# Recognition of a bacterial glutaredoxin by an antibody Fv

The target, a bacterial glutaredoxin: MAANIEIYTWSTCPFCIRAKALLDKKQAEYQEYTIDGDDVEREKMAKRANGRRSLPQIFIKDQHIGGCDDLYELEDQGKLDQLLEV

The starting Fv, numbered sequentially along each chain: VH: QVQLVESGGGVVRPGRSLRLSCAASGFPVGGHKMNWVRQAPGKGLEWVAYISHDIGLKYYRDSVKGRFTISRDDSKNTLYLQMNSLRTEDTAVYYCARGTVIELPDGNDVSAMGVWGLGTTVTVSS VL: DIVMTQSPLSLSVTPGEPASISCRSSQSLVNSLGYNKLDWYLQKPGHSPQLLIYLASNRYSGVPDRFSGSGSGTEYTLKISRVEAEDVGVYYCMQSRSASRTFGQGTKLEIK

A model of the two together, with the target as the first chain:
């Protein structure tokens, strides 16, 4: 029942699309929060994301992973699969 | 005011240990990629290690793997470098550096090091 | 490790004249998202390093517009359109394409 993966997005954000593509390739299930133009939701995201306001922002088991670059860096280093398995 | 202050350097014989500290102020250390970069006397810059934000994944240059450990204490807002089995080639000024959250038109985060300390000197000699 | 090679290793420039520093990597610095994972730093005499350019071509906050970066793949260039006395120091490129970051050897810039 608890969401293991959460991603905050804007609907036309290229990095959001790329981050979701990687998660989809891994067959990961994630909860997406599409927050276009919602400053209140963006501020809620930023409080969880160590003050970061860029999109996307990704969380696994409530731990802040970061943005698209951080997600792909984990994949390049061979560490993403183990973070996704729970 | 964002600031990094290193300490714990000194003169030691080969094979001994030192622990470097980097006190951060003006930002939470756990929310940024944090780096150690060193510079031997008269030489260029050499990256040593970094620790990722939140989950704290640790990365090291090959020559220090197994001897050095990067860590942080979020409650003290301090980054550490534990240096064991020190060698003469580890002699350097050690800088603490913060990875920068950089705004881009498309919202990407980057790891470039925009905040640096003044460094602390480690000398390993017989 | 990715080897970073700078040239020249030193240069002397008349104030007001341009300067150009190149950086070559032993393998591509382009990541899977298309970013050139190459940054430029300046270390002025007696100071800590400071960030100039990130992701090959973006000026960091407060960096004068006479500094520009370009390049992709394995070849990158830092240009100073008109060198000033305050630009003296050692310039380094650094790659972050690999988790094991590496710097170039440095390029010392002096005023004639």
């Amino acid at each position: 029942m608890a969401a293991n993966i959460e991603i905050y997005t804007w609907s036309t954000c290229p990095f959001c699309i790329r981050a979701k593509a990687l998660l989809d390739k891994k067959q990961a299930e994630y909860q997406e929060y599409t927050i276009d133009g919602d400053d209140v939701e963006r501020e809620k995201m930023a409080k969880r994301a160590n003050g970061r306001r860029s999109l996307p922002q990704i969380f696994i088991k409530d731990q802040h992973i970061g943005g698209c670059d951080d997600l792909y860096e984990l994949e390049d280093q061979g560490k993403l699969d183990q973070l996704l398995e729970v | 005011q964002v600031q990094l202050v290193e300490s714990g350097g000194g003169v030691v014989r080969p094979g001994r240990s030192l622990r470097l500290s980097c006190a951060a102020s003006g930002f939470p250390v756990g929310g940024h990629k944090m780096n150690w970069v060193r510079q031997a006397p008269g030489k260029g810059l050499e990256w040593v290690a970094y620790i990722s934000h939140d989950i704290g994944l640790k990365y090291y240059r090959d020559s220090v793997k197994g001897r050095f450990t990067i860590s942080r204490d979020d409650s003290k807002n301090t980054l550490y470098l534990q240096m064991n089995s020190l060698r003469t080639e580890d002699t350097a000024v050690y800088y603490c550096a913060r990875g920068t959250v950089i705004e881009l038109p498309d919202g990407n985060d980057v790891s470039a090091m925009g905040v640096w300390g003044l460094g602390t000197t480690v000398t390993v000699s017989s | 490790d990715i080897v970073m090679t700078q040239s020249p290793l030193s240069l002397s420039v008349t104030p007001g004249e341009p300067a150009s520093i190149s950086c070559r990597s032993s393998q591509s610095l382009v990541n899977s998202l298309g970013y050139n994972k190459l940054d430029w730093y300046l270390q002025k005499p007696g100071h800590s390093p400071q960030l100039l350019i990130y992701l090959a071509s973006n000026r960091y906050s407060g960096v004068p517009d006479r500094f520009s970066g370009s390049g992709s793949g394995t070849e990158y260039t830092l240009k100073i359109s008109r060198v000033e006395a305050e630009d003296v120091g050692v310039y380094y490129c650094m790659q972050s394409r690999s988790a094991s970051r590496t710097f170039g050897q440095g390029t010392k810039l002096e005023i004639k």

Every structure and every effect on binding described here came from computation, not from experiment.

## CDR-H1, CDR-H2 and CDR-L3

Round 1 made the swap H:G31Q (H: and L: mark the binder's heavy and light chains, and unprefixed residues are the target's). The glycine had hydrogen-bonded to R52 through its backbone. The change was predicted to reduce affinity sharply. The variant could not be placed reliably on the target, so the cause was uncertain, although glycine may have allowed a close approach that a side chain obstructed.

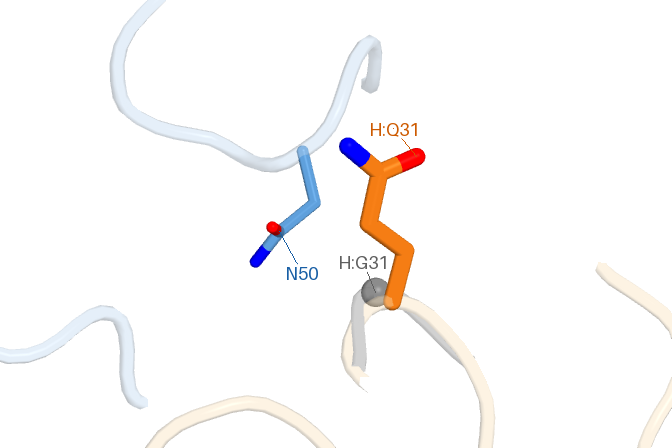
H:G31Q beside target N50, with the old side chain in gray, the new one in orange and target residues in blue. Only one of the repeated predictions is pictured each time, with dashes for its possible hydrogen bonds; a bond that most other predictions lack is treated as absent in the text.

Round 2 tried L:A99S, at an alanine that rested against Q77. The modelled interaction was preserved at about the level of the incumbent, the best design so far. Serine lay against Q77 too, its hydroxyl apparently adding little, and the alanine was kept.

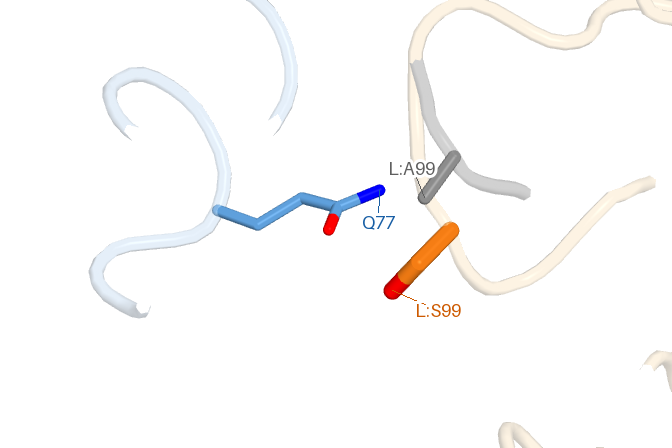
L:A99S beside target Q77.

Round 3 introduced H:H53D. The histidine had packed against H64 and hydrogen-bonded to the backbones of H64 and I65. Predicted affinity fell steeply as a result. No dependable structure emerged, but aspartate lacks the ring and normally cannot donate a side-chain hydrogen bond, and its charge may have been unwelcome near D70.

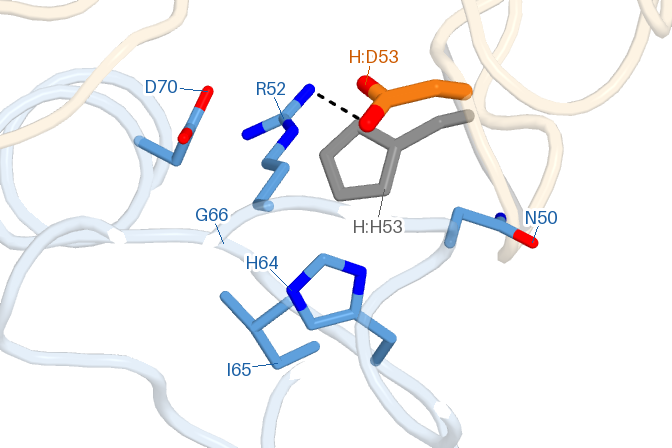
H:H53D among target N50, R52, H64, I65, G66 and D70.

Round 4 returned to the alanine against Q77 with L:A99L. In the model, this swap seemed highly unfavorable to binding. The bound arrangement was left uncertain, but since serine had been tolerated, the site probably had room only for a small side chain.

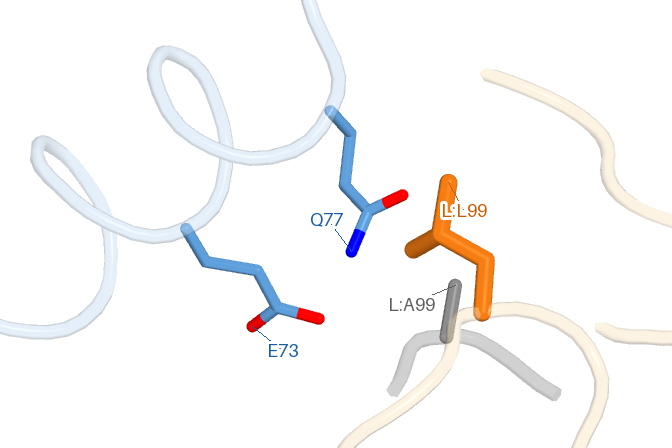
L:A99L with target E73 and Q77.

Round 5 tested H:G31Y, again replacing the glycine whose backbone bonded to R52. It was computed to be an affinity-reducing change. Tyrosine kept that bond and leaned on N50, but H:H53 lost its bonds to the H64 and I65 backbones, and H:L57 left K79. A side chain here apparently disturbed neighboring CDR-H2, though size alone could not explain why glutamine had fared worse.

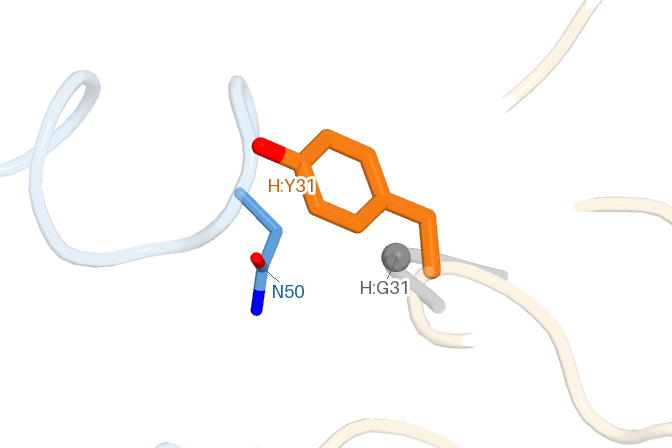
H:G31Y beside target N50.

Round 6 made H:I55H, where isoleucine had nestled among Q63, I65 and L83. With histidine in place, the predicted interaction was severely undermined. The model offered no trustworthy contacts, but a polar ring was probably a poor partner for the aliphatic I65 and L83.

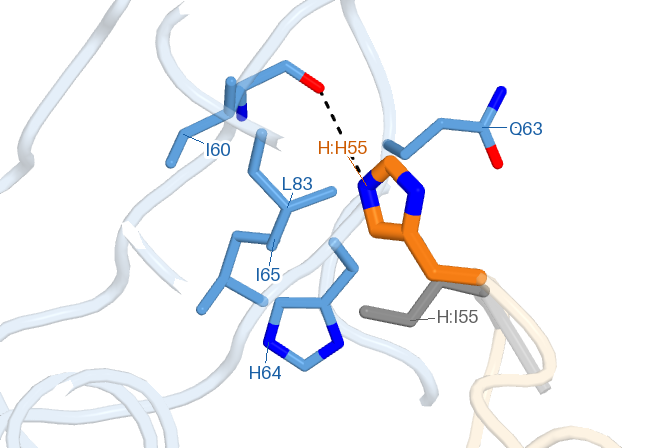
H:I55H among target I60, Q63, H64, I65 and L83.

Round 7 paired H:D54Q with H:I55N. The aspartate had packed against H64 and hydrogen-bonded to its backbone and to N50, while the isoleucine met Q63, I65 and L83. Computed affinity decreased. No binding geometry was established with confidence, so lost hydrogen bonds, lost nonpolar packing or both could have been responsible.

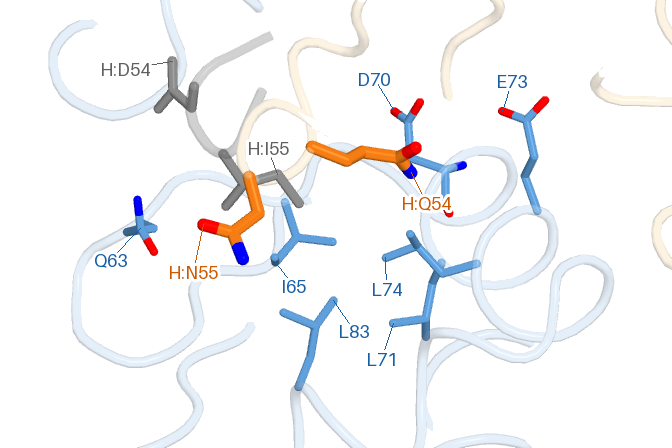
H:D54Q and H:I55N laid onto the earlier design's pose, with target Q63, I65, D70, L71, E73, L74 and L83.

## CDR-H3 and the surface around target F15, R52 and D70

Round 8 combined H:V101D, at a valine lying against R52, with L:A99N, at the alanine against Q77. The pair appeared strongly unfavorable to predicted binding. The complex was too uncertain to show whether aspartate paired with R52. Burying a charge may have been costly, or asparagine may have been too large for its site. The starting design remained the incumbent.

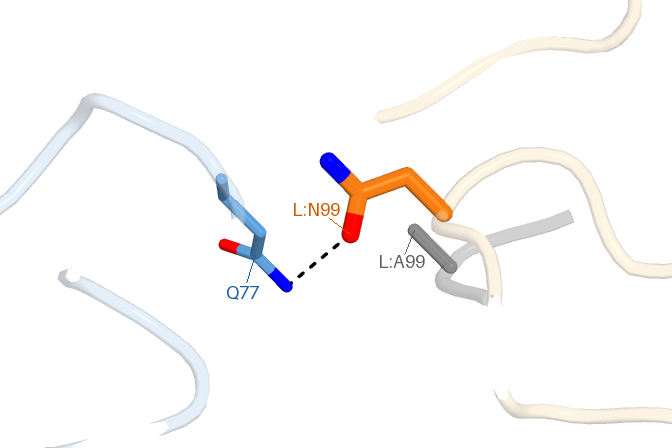
L:A99N beside target Q77.

Round 9 introduced H:D109Y. The aspartate had formed a salt bridge with R52 while sitting close to the like charge of D70. The swap was predicted to enhance affinity, and the variant became the incumbent. Tyrosine settled against S54, and new hydrogen bonds joined H:Y50 to Q77 and L:S32 to D76. Relief from repulsion by D70 plausibly outweighed the lost salt bridge.

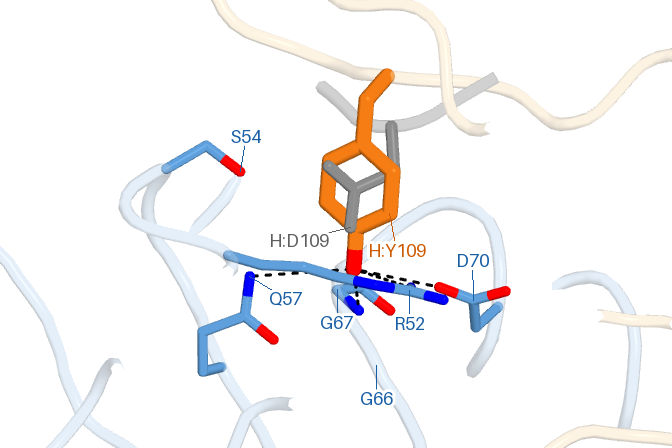
H:D109Y among target R52, S54, Q57, G66, G67 and D70.

Round 10 made H:D106F and H:N108D, at residues that both touched F15 in the incumbent. The modelled interaction was strengthened, and both swaps were carried forward. H:F106 packed against F15, and H:D108 hydrogen-bonded to S54. L:N31 gained a bond to D69, the backbone bond to R18 passed from L:S32 to L:L33, L:S32 released D76, and H:Y109 left S54. An aromatic ring probably suited F15 better than a carboxylate had, but neither swap could be credited alone.

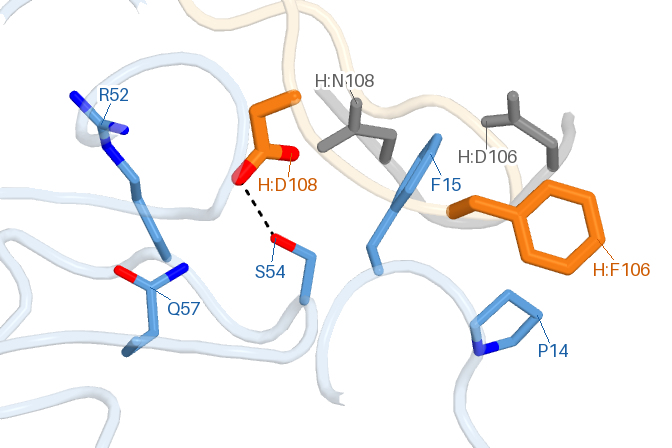
H:D106F and H:N108D, with the old binder laid onto the new pose, near target P14, F15, R52, S54 and Q57.

Round 11 tried the reversion H:Y109D, at a tyrosine that by then had no lasting contact with the target. Predicted affinity decreased, so tyrosine stayed. Aspartate recovered both the R52 salt bridge and the proximity to D70. Contacts appeared elsewhere, including a backbone bond between H:F106 and C68, but H:H53, L:N31 and L:L33 lost bonds to H64, D69 and R18, respectively. The tyrosine's value seemed to lie largely in keeping an acid out of this position.

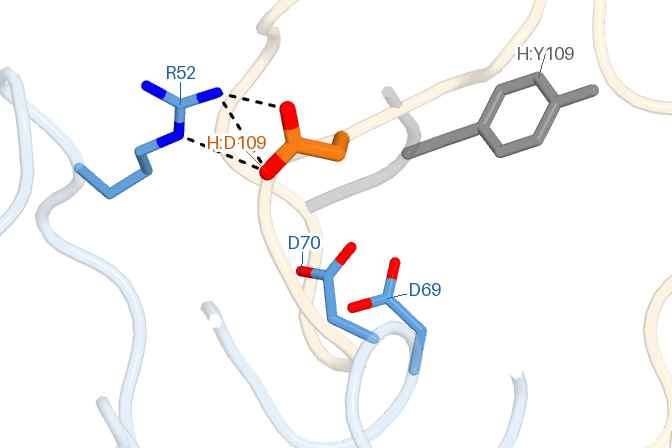
H:Y109D with target R52, D69 and D70.

Round 12 made H:V110A, shortening a valine that only grazed R52 and D70. The swap appeared favorable to binding in the model and joined the incumbent. Alanine was just as peripheral, but salt bridges formed from H:K33 to D70 and from H:D108 to R52. The smaller residue may have let these charges settle together. That apparently offset the approach of H:D108 to D70 and the loss of hydrogen bonds from H:D54 to H64 and from L:L33 to R18.

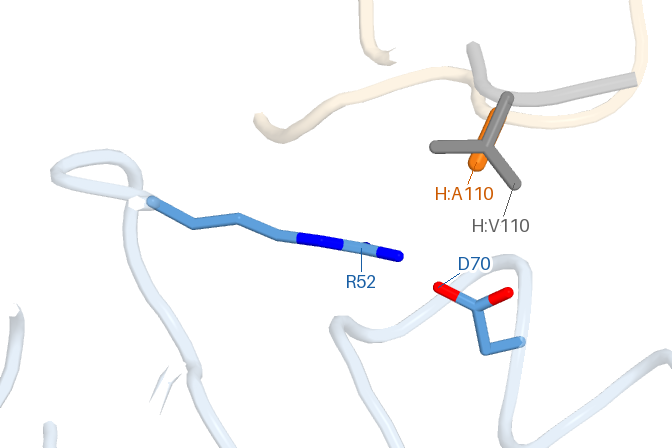
H:V110A with target R52 and D70.

## The heavy-chain loops around target E73, Q77 and I65

Round 13 combined H:Y59F and H:S111R. The tyrosine had hydrogen-bonded to Q77 and lain against Q77 and K79, while the serine just brushed E73. The variant was predicted to have reduced affinity and was set aside. Phenylalanine kept the packing without the hydrogen bond, and arginine formed salt bridges with D69 and E73. Although H:Y50 and H:D54 gained hydrogen bonds, L:N31 and L:L33 lost hold of D69, and H:K33 came near the like charge of R52. The missing hydroxyl or competition from arginine for D69 could each have contributed.

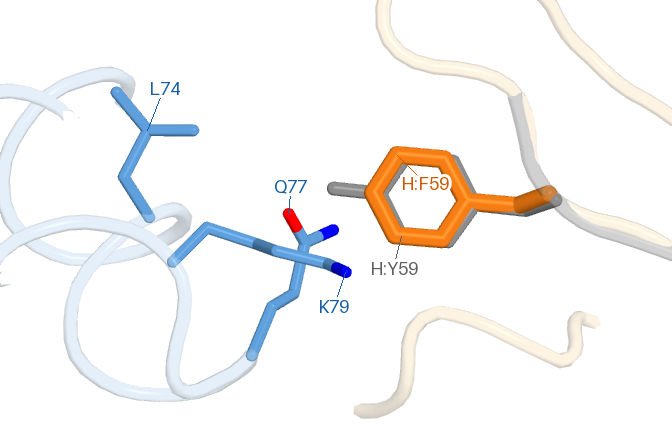
H:Y59F with target L74, Q77 and K79.

Round 14 tested H:G31N with H:I55Q. The glycine now scarcely reached N50, whereas the isoleucine still sat among Q63, I65 and L83. Once both swaps were made, the computed interaction was weakened, and the incumbent stood. Asparagine packed against N50 and H:D54 regained its bond to the H64 backbone, but glutamine touched only Q63. Losing I65 and L83 was a likely cost, consistent with the other polar replacements of H:I55, though replacing the glycine may also have mattered.

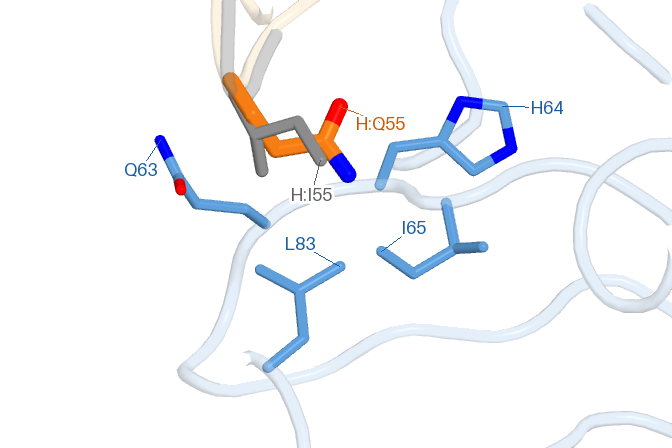
H:I55Q among target Q63, H64, I65 and L83.

## The tip and flanks of CDR-H3

Round 15 made the reversions H:F106D and H:D108N. The phenylalanine had covered P14 and F15. The aspartate, though near D70, had packed and formed a salt bridge with R52 and hydrogen-bonded to S54 and Q57. Expected affinity dropped, and neither swap was kept. H:D106 still touched F15, while H:N108 turned toward F15 and D69, bonding to the latter's backbone. H:G107 and H:Y109 picked up contacts, but L:Y35 left F15, and the salt bridges from H:K33 to D70 and from L:R101 to E73 disappeared. The incumbent's pair thus seemed to support contacts well beyond its own loop.

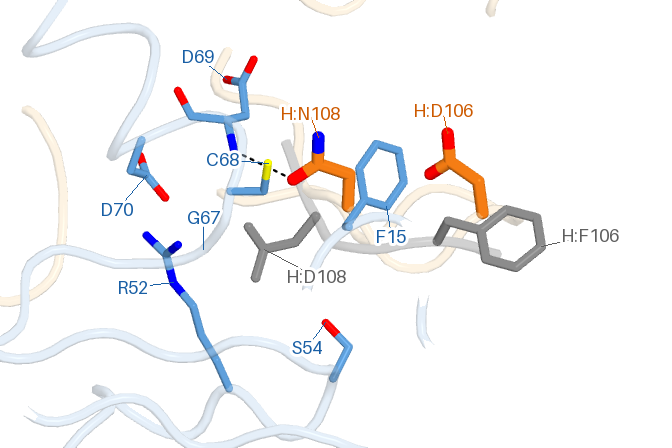
H:F106D and H:D108N with target F15, R52, S54, G67, C68, D69 and D70.

Round 16 paired H:V101W, at the valine against R52, with H:S111N, at the serine that skimmed E73. Placed in the incumbent, the pair seemed unfavorable to predicted binding and was dropped. Tryptophan still met R52, but asparagine found no stable partner. H:D108 shifted toward F15 and C68 and gave up its R52 salt bridge, H:K33 lost its bridge to D70, and H:F106 left P14. The bulky indole may have rearranged the loop, although its effect was not separated from that of the asparagine.

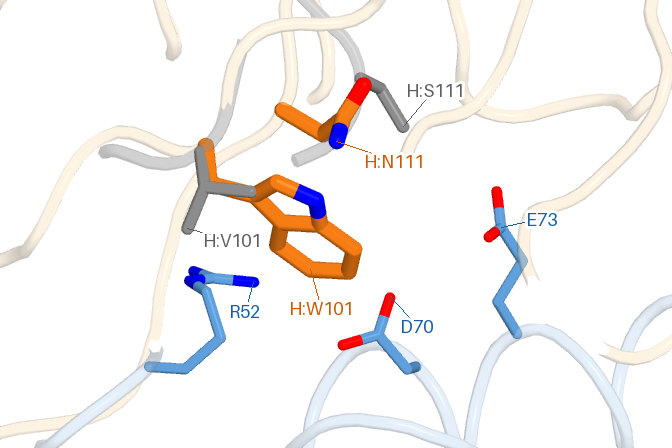
H:V101W and H:S111N with target R52, D70 and E73.

## The whole interface

The best design overall came from round 12. It carried H:D106F, H:N108D, H:D109Y and H:V110A, and was predicted to bind far better than the starting Fv.

Its sequence: VH: QVQLVESGGGVVRPGRSLRLSCAASGFPVGGHKMNWVRQAPGKGLEWVAYISHDIGLKYYRDSVKGRFTISRDDSKNTLYLQMNSLRTEDTAVYYCARGTVIELPFGDYASAMGVWGLGTTVTVSS VL: DIVMTQSPLSLSVTPGEPASISCRSSQSLVNSLGYNKLDWYLQKPGHSPQLLIYLASNRYSGVPDRFSGSGSGTEYTLKISRVEAEDVGVYYCMQSRSASRTFGQGTKLEIK

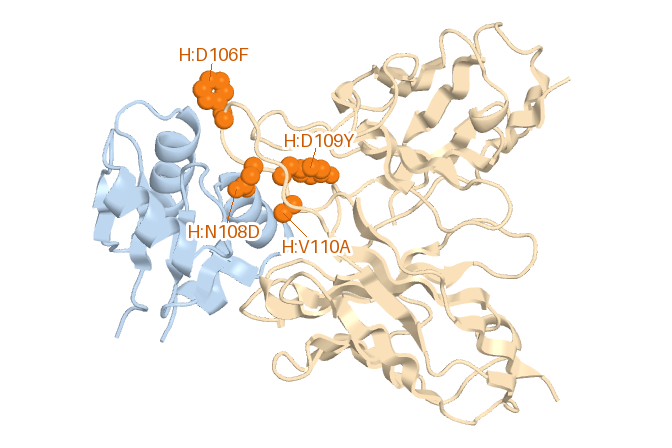
The final complex, with the target in pale blue, the binder in pale orange and the side chains that differ from the start as orange spheres.

In CDR-H2, the predictions favored histidine at H:53 against the H64 and I65 backbones, and an aliphatic side chain at H:55 against I65 and L83. They also supported keeping the hydrogen-bonding H:D54 and H:Y59 and the compact H:V101, although these were only changed alongside other residues. In CDR-H3, they favored an aromatic ring at H:106 over P14 and F15 together with aspartate at H:108 facing R52, S54 and Q57, followed by uncharged tyrosine at H:109 and small alanine at H:110.

The target's acidic residues were met by basic ones that no round varied: H:K33 at D70 and E73, L:K37 at D69, L:R97 at D76 and L:R101 at E73. L:L33 and L:Y35, also untested, completed the packing around F15.

The predictions disfavored replacing H:G31, polar residues at H:55, aspartate at H:53 or H:109, and side chains larger than alanine or serine at L:99. A new salt bridge was not enough in itself to improve modelled binding, and its worth appeared to depend on the charges nearby and the contacts it displaced.